User: The target is an ABM domain-containing protein from Pseudomonadota.

Target sequence: MSEAIAVIATVQARPGLEAEVEAIIRPCVIATRQESGCKLYAVHTDPGHPGRFVFIEQWASREALAAHERQAHFLAMVDAFQTRLQGPLQVQILRELI

Starting nanobody, numbered sequentially along the chain: DVQLVESGGGLVQAGGSLRLSCAASGFDVSEAKMYWGRQAPGKGREWVSDIPERDNTTYYASSVKGRFTISRDNAKNTLYLQMNNLKPEDTALYYCVKKSLGEDMYEMVWGQGTQVTVSS

Modelled complex:
């Protein structure tokens, strides 16, 4: 059946837009944590890389992740990212080994 | 170059039908997850329907299920949205989206959209 999955996503804000990108991320995190398929959704900064935000996520299934990517809060965040990031998002979608 | 060009929008009376087209270039529509979204005046973007890569399983938002049908024509490299029994609340800018993940890079490419206006 469906397996739990983990996601590591890295977002790099353009220089000078770090606070804007954080502000865009915050409401998405709050709403995402309310999704029934969301097991973990936490965003971290990296002190060695200013403006880098790292998303550590766990989803109940691939279907849960797909449902997340259809949500208004997700679409609003990625839309706002389009003019504010340095390069594309880096995303790893992982299956639990053990 | 990935490009998405929507067409087929317009003004229509409630209860009417429209068929939207999204002509794609730079990739094969069969090999990407494709979806339709919409944005009503003063509102955020809303997911409407999607169809996965290499698979004809279709998914719909509850507000449009039973009225809208997503499809693609691989020979014409075109995504379609058939909209029946239109309601004023369907009024929005409709856009198609290509979603891909390659080499750990997440990419969404958005068309400029086509306006649909449903009068009562």
């Amino acid at each position: 059946m469906s397996e739990a999955i983990a996601v590591i996503a890295t977002v790099q804000a353009r220089p000078g837009l770090e606070a804007e990108v954080e502000a865009i991320i915050r409401p998405c995190v709050i709403a995402t944590r309310q999704e029934s398929g969301c097991k973990l959704y936490a965003v971290h900064t990296d002190p060695g890389h200013p403006g880098r935000f790292v998303f550590i996520e766990q989803w109940a299934s691939r279907e849960a992740l797909a449902a997340h990517e259809r949500q208004a809060h997700f679409l609003a965040m990625v839309d706002a990212f389009q003019t504010r990031l340095q390069g594309p998002l880096q995303v790893q979608i992982l299956r639990e080994l053990i | 170059d990935v490009q998405l060009v929507e067409s087929g929008g317009g003004l229509v009376q409630a209860g009417g039908s429209l068929r939207l087209s999204c002509a794609a270039s730079g990739f094969d529509v069969s090999e990407a997850k494709m979806y339709w979204g919409r944005q009503a005046p003063g509102k955020g973007r809303e997911w409407v329907s999607d169809i996965p890569e290499r698979d004809n399983t279709t998914y719909y938002a509850s507000s449009v299920k039973g009225r809208f049908t997503i499809s693609r024509d691989n020979a014409k490299n075109t995504l379609y949205l058939q909209m029946n029994n239109l309601k004023p609340e369907d009024t929005a800018l409709y856009y198609c989206v290509k979603k891909s993940l390659g080499e750990d890079m997440y990419e969404m490419v958005w068309g400029q959209g086509t306006q649909v206006t449903v009068s009562s």

All structures and binding outcomes here are computed, not measured.

True or false: aspartate in place of Tyr59, tryptophan in place of Asp104 and arginine in place of Tyr106 would together boost the binder's affinity.

Expert: False; predicted affinity falls sharply. The binder's Tyr59 in CDR2 originally rests against target Arg70. In CDR3, Asp104 and Tyr106 make backbone hydrogen bonds to target Val91 and Leu89 respectively, and Tyr106 lies against both. The variant has no reliable placement, and no single mutation can be blamed. The starting design remains the incumbent.

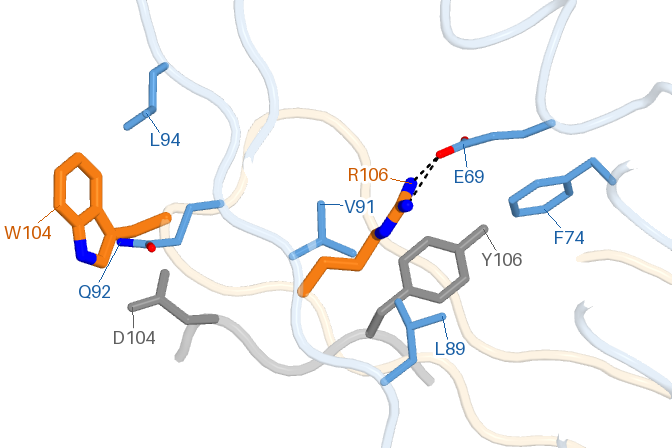
Arginine in place of Tyr106 and tryptophan in place of Asp104 near target Leu89 and Val91, with old side chains gray, new ones orange and target residues blue. Each close-up shows one of several predicted models, with close polar atoms joined by dashes; the description keeps to bonds found in a majority of the models.

User: Before I order leucine in place of Met105, does it hurt binding?

Expert: No, it is predicted to be essentially neutral. Either hydrophobic side chain at this CDR3 position sits against target Pro88. The incumbent keeps methionine.

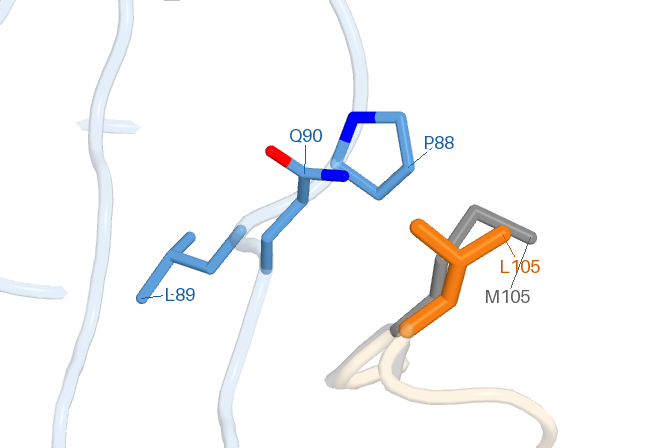
Leucine in place of Met105, beside target Pro88.

User: Would arginine in place of Lys99 hurt the binder's grip?

Expert: No, it is expected to improve it. Both residues form a salt bridge from CDR3 to target Glu69, so the contacts alone don't explain the gain. Arginine's broad guanidinium group may meet the carboxylate with better geometry. Arg99 is carried forward.

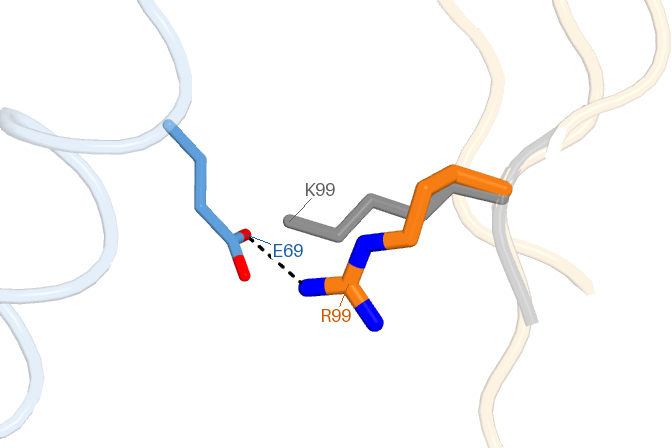
Arginine in place of Lys99, with target Glu69.

User: Imagine the incumbent with only glycine in place of Asp104. How would its affinity compare?

Expert: Lower, by prediction. Asp104 bonds to the backbone of target Val91 and leans on Gln92, whereas glycine only grazes that stretch. The binder's Arg99 settles against target Glu69, but its Leu101 loses target Val91 and Ile93. Glycine's flexibility may loosen the loop in this setting. Asp104 stays.

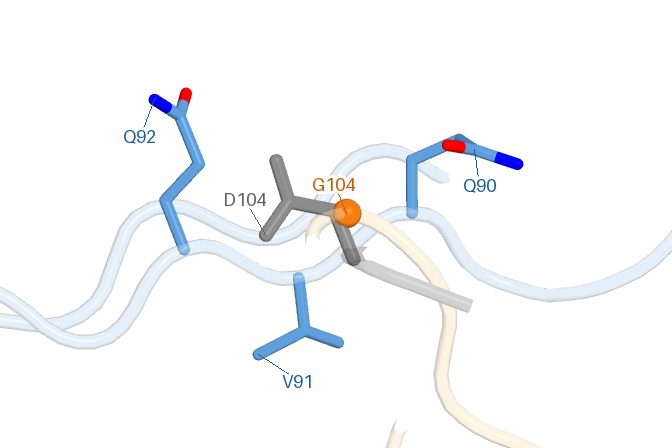
Glycine in place of Asp104, alongside target Gln90, Val91 and Gln92.

User: Is a variant with serine in place of Pro52, glycine in place of Asp104 and leucine in place of Met105 a weaker or stronger partner?

Expert: Weaker, the predictions suggest. Position 52 in CDR2 has no lasting target contact either way. Gly104 keeps the backbone bond to target Val91, Leu105 touches target Pro88 and Gln90, and Arg99 again presses on target Glu69. However, the binder's Leu101 again loses its hydrophobic partners, and its Arg54 approaches the similarly charged target Arg62. Either could contribute. The incumbent stands.

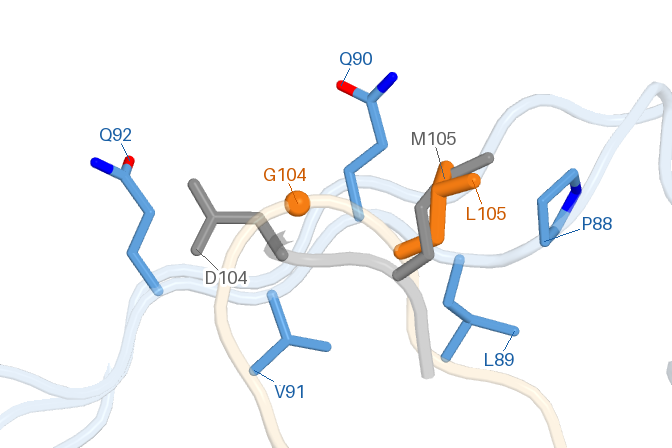
Glycine in place of Asp104 and leucine in place of Met105, along target Pro88 through Gln92.

User: True or false: aspartate in place of Gly102 plus phenylalanine in place of Tyr106 would raise affinity.

Expert: True, computed affinity goes up. Phe106 preserves tyrosine's backbone bond and its contacts with target Leu89 and Val91, and adds target Phe74. The binder's Met108 also gains target Phe74 and Leu75. Losing the hydroxyl plausibly suits this hydrophobic patch. Position 102 in CDR3 holds no steady contact before or after, though its share cannot be separated. Both mutations join the incumbent.

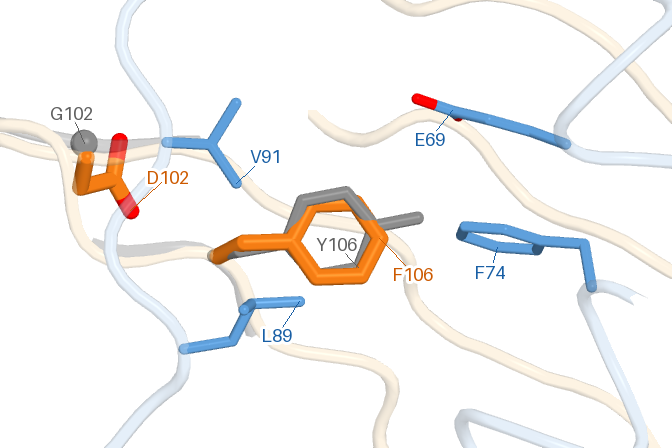
Phenylalanine in place of Tyr106 and aspartate in place of Gly102, with target Phe74, Leu89 and Val91.

User: Before I order histidine in place of Tyr35 with phenylalanine in place of Tyr59, does the pair hurt binding?

Expert: No, modelled binding is about the same. Position 35 in CDR1 doesn't consistently touch the target with either residue. Phe59 lies against target Arg70 as tyrosine does, suggesting that the ring suffices for this contact. Neither mutation is kept.

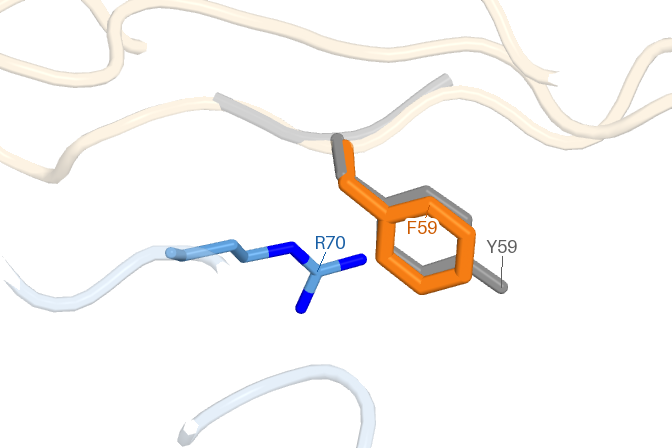
Phenylalanine in place of Tyr59, next to target Arg70.

User: Would tyrosine in place of Ala32, valine in place of Tyr35 and glycine in place of Asp104 weaken the grip?

Expert: No, together they are predicted to strengthen it. Neither CDR1 position, 32 or 35, engages the target steadily before or after. Gly104 gives up target Gln92 but keeps the backbone bond to Val91, and Phe106 gains contact with target Glu69. Unlike in the earlier glycine rounds, the binder's Leu101 retains its partners. The CDR1 mutations might help seat CDR3 indirectly, but this round isolates none of the three. All are carried forward.

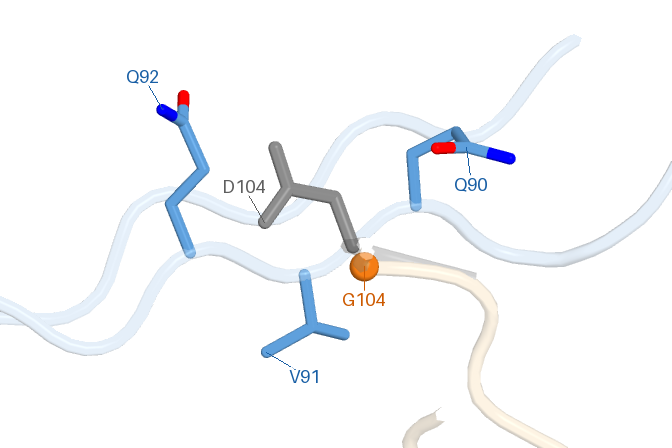
Glycine in place of Asp104, with target Gln90, Val91 and Gln92.

User: Imagine a binder differing from this incumbent only by glutamate in place of Phe106. How would it compare?

Expert: Its predicted affinity is much lower. Glutamate keeps the backbone bond to target Leu89 and contact with Val91, but loses the ring's packing against Phe74 and Leu89 and brings negative charge near target Glu69. The binder's Met108 also loses target Phe74 and Leu75, and its Leu101 loses target Val91. Repulsion and poorer hydrophobic packing probably combine. Phe106 stays.

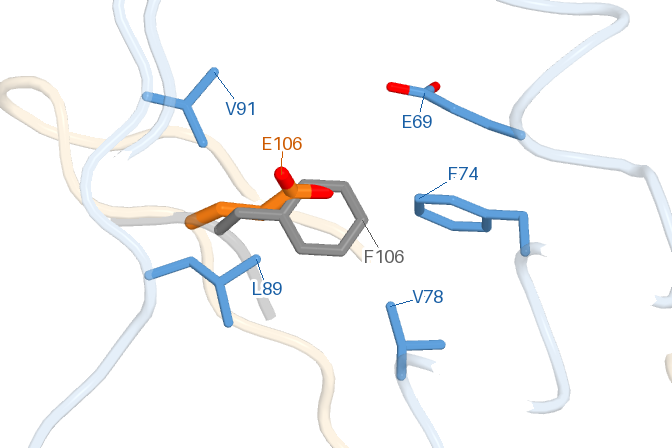
Glutamate in place of Phe106, among target Glu69, Phe74, Leu89 and Val91.

User: Does arginine in place of Phe106 with threonine in place of Met108 make a weaker or stronger partner?

Expert: Far weaker, as modelled. Arg106 forms a salt bridge with target Glu69, but the binder shifts along the target strand. The backbone bond from position 106 moves from target Leu89 to Val91, and that from Gly104 moves from Val91 to Ile93. Thr108 loses methionine's hold on target Phe74, Leu75 and Val78, and Leu101 leaves target Val91 and Ile93. New contacts, including a salt bridge from binder Glu103 to target Arg95, apparently cannot compensate. The incumbent is unchanged.

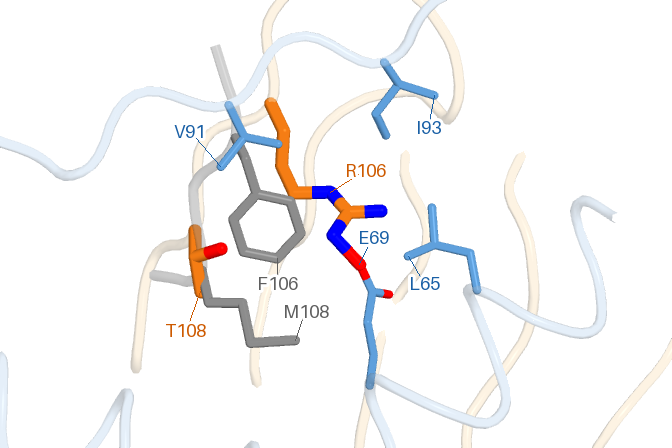
Arginine in place of Phe106 and threonine in place of Met108, with target Glu69, Val91 and Ile93 and the old binder overlaid on the new pose.

User: True or false: isoleucine in place of Asp50 and serine in place of Gly104 would boost affinity.

Expert: False; computed affinity drops steeply. In the incumbent, Asp50 in CDR2 forms a salt bridge with target Arg70, and Gly104 bonds to target Val91. Isoleucine cannot supply that charge pairing, which is a plausible cause, but the variant's position is too uncertain to assign contacts. Both mutations are dropped.

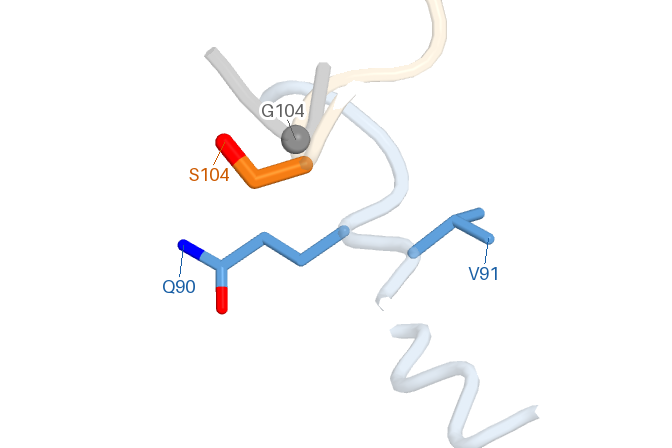
Serine in place of Gly104, with target Gln90 and Val91.

User: Before I order glutamate in place of Asp50, tryptophan in place of Leu101 and glutamate in place of Gly104, do they hurt binding?

Expert: Yes, predicted binding suffers badly. Glu50 still pairs with target Arg70, but the binder's Tyr59 and Lys33 lose their closeness to that residue. Trp101 touches target Arg62 and Ile93 instead of Val91 and Ile93, Glu104 loses the backbone bond to target Val91, and Phe106 parts from target Glu69. The larger side chains may disturb the fit in both regions. None is kept.

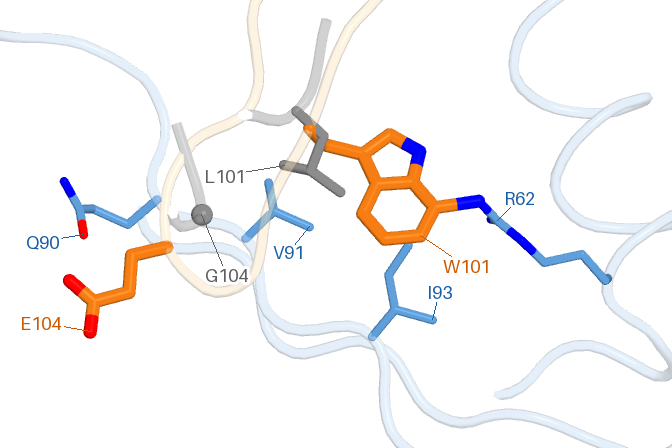
Tryptophan in place of Leu101 and glutamate in place of Gly104, near target Arg62, Val91 and Ile93.

User: Would leucine in place of Met105 hurt the current incumbent's grip?

Expert: No, binding is expected to hold steady. Leucine keeps target Pro88 and adds Gln90, while the binder's Phe106 loses contact with target Glu69. Again the two side chains seem interchangeable, and methionine stays.

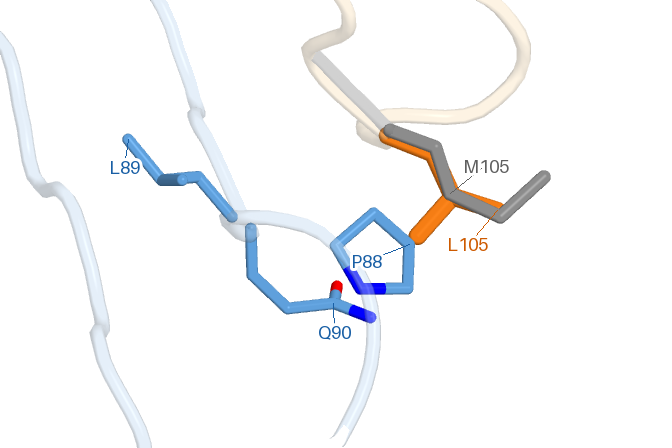
Leucine in place of Met105, near target Pro88 and Gln90.

User: Imagine only glutamine in place of Phe106. How would affinity compare with the incumbent's?

Expert: It is predicted to be lower. The binder shifts, with Gln106 bonding to the backbone of target Val91 and touching Ile93 rather than the patch around Phe74. Gly104 loses its backbone bond, and Leu101 moves to target Arg62, Leu65 and Ala66. Even an uncharged polar side chain seems unable to anchor the loop as the ring does. The incumbent holds.

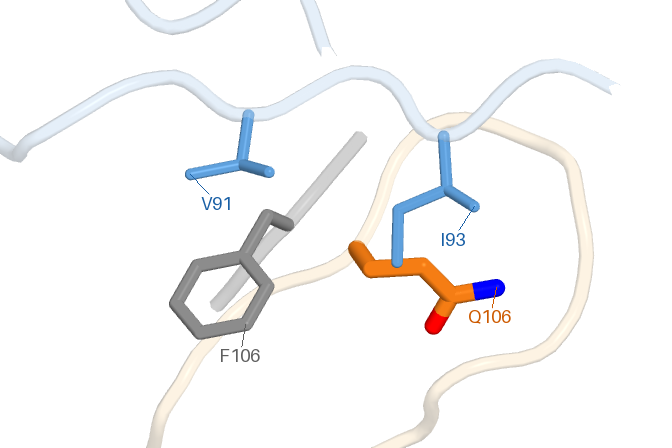
Glutamine in place of Phe106, with target Val91 and Ile93 and the old binder overlaid on the new pose.

User: Is a variant with phenylalanine in place of Tyr59, valine in place of Leu101 and proline in place of Phe106 weaker or stronger?

Expert: Much weaker, by prediction. Phe59 still meets target Arg70, but the shorter Val101 only brushes target Ile93. Pro106 touches target Leu89 and Val91 yet loses Phe74, Glu69 and the backbone bond, consistent with proline having no amide hydrogen to donate. Met108 also loses target Leu75. The CDR3 mutations are the likelier causes, though neither is isolated. The incumbent remains.

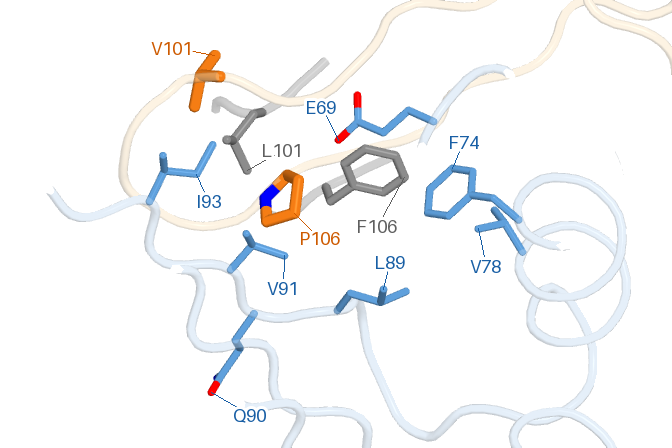
Proline in place of Phe106 and valine in place of Leu101, with target Phe74, Leu89, Val91 and Ile93.

User: True or false: arginine in place of Asp50, leucine in place of Glu103 and valine in place of Gly104 would increase affinity.

Expert: False; predicted affinity is far lower. In the incumbent, Asp50 pairs with target Arg70, Glu103 merely skims target Gln90, and Gly104 bonds to target Val91. Arg50 could repel target Arg70, but no dependable bound arrangement emerges to support that inference. The mutations are discarded.

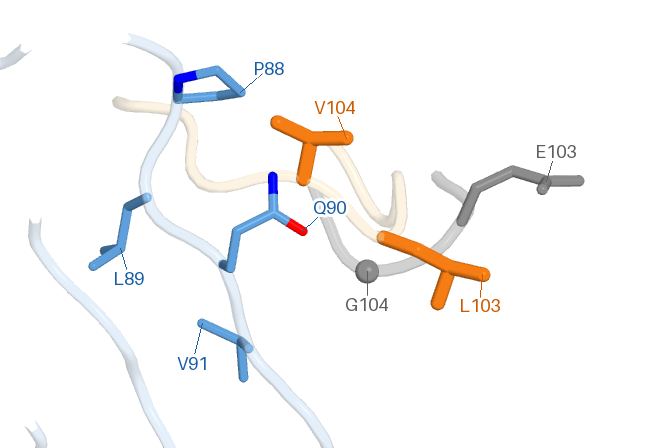
Valine in place of Gly104 and leucine in place of Glu103, overlaid on the earlier design's pose beside target Pro88 through Val91.

User: Which design is best overall, and what does this target want?

Expert: The incumbent from round eight is best, with a confidently modelled interface and far better predicted binding than the start. It carries Tyr32, Val35, Arg99, Asp102, Gly104 and Phe106.

Final sequence: DVQLVESGGGLVQAGGSLRLSCAASGFDVSEYKMVWGRQAPGKGREWVSDIPERDNTTYYASSVKGRFTISRDNAKNTLYLQMNNLKPEDTALYYCVKRSLDEGMFEMVWGQGTQVTVSS

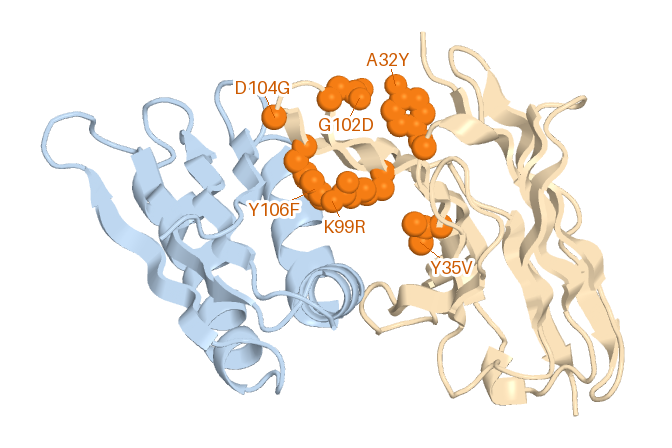
The final complex, with the target pale blue, the binder pale orange and side chains that differ from the start as orange spheres.

The predictions favor a CDR3 whose backbone pairs with target Leu89 and Val91 through positions 106 and 104, surrounded by hydrophobic side chains. Position 106 suits an aromatic ring, with phenylalanine reaching target Phe74. Leu101 covers target Val91 and Ile93, Met108 covers target Phe74, Leu75 and Val78, and either methionine or leucine at 105 serves for target Pro88. Glycine at 104 depends on context, appearing in an improved design only alongside Tyr32 and Val35.

Around that core, they favor complementary charges: arginine over lysine at 99 for target Glu69, Asp50 for target Arg70, and the unvaried framework Arg45 for target Asp79. Rings at binder positions 47 and 59 also rest against Arg70.

They disfavor charged or polar replacements for the ring at 106. On the less direct evidence of combined mutations, they also argue against proline there, replacing Asp50, Leu101 or Met108, and bulky residues at 104.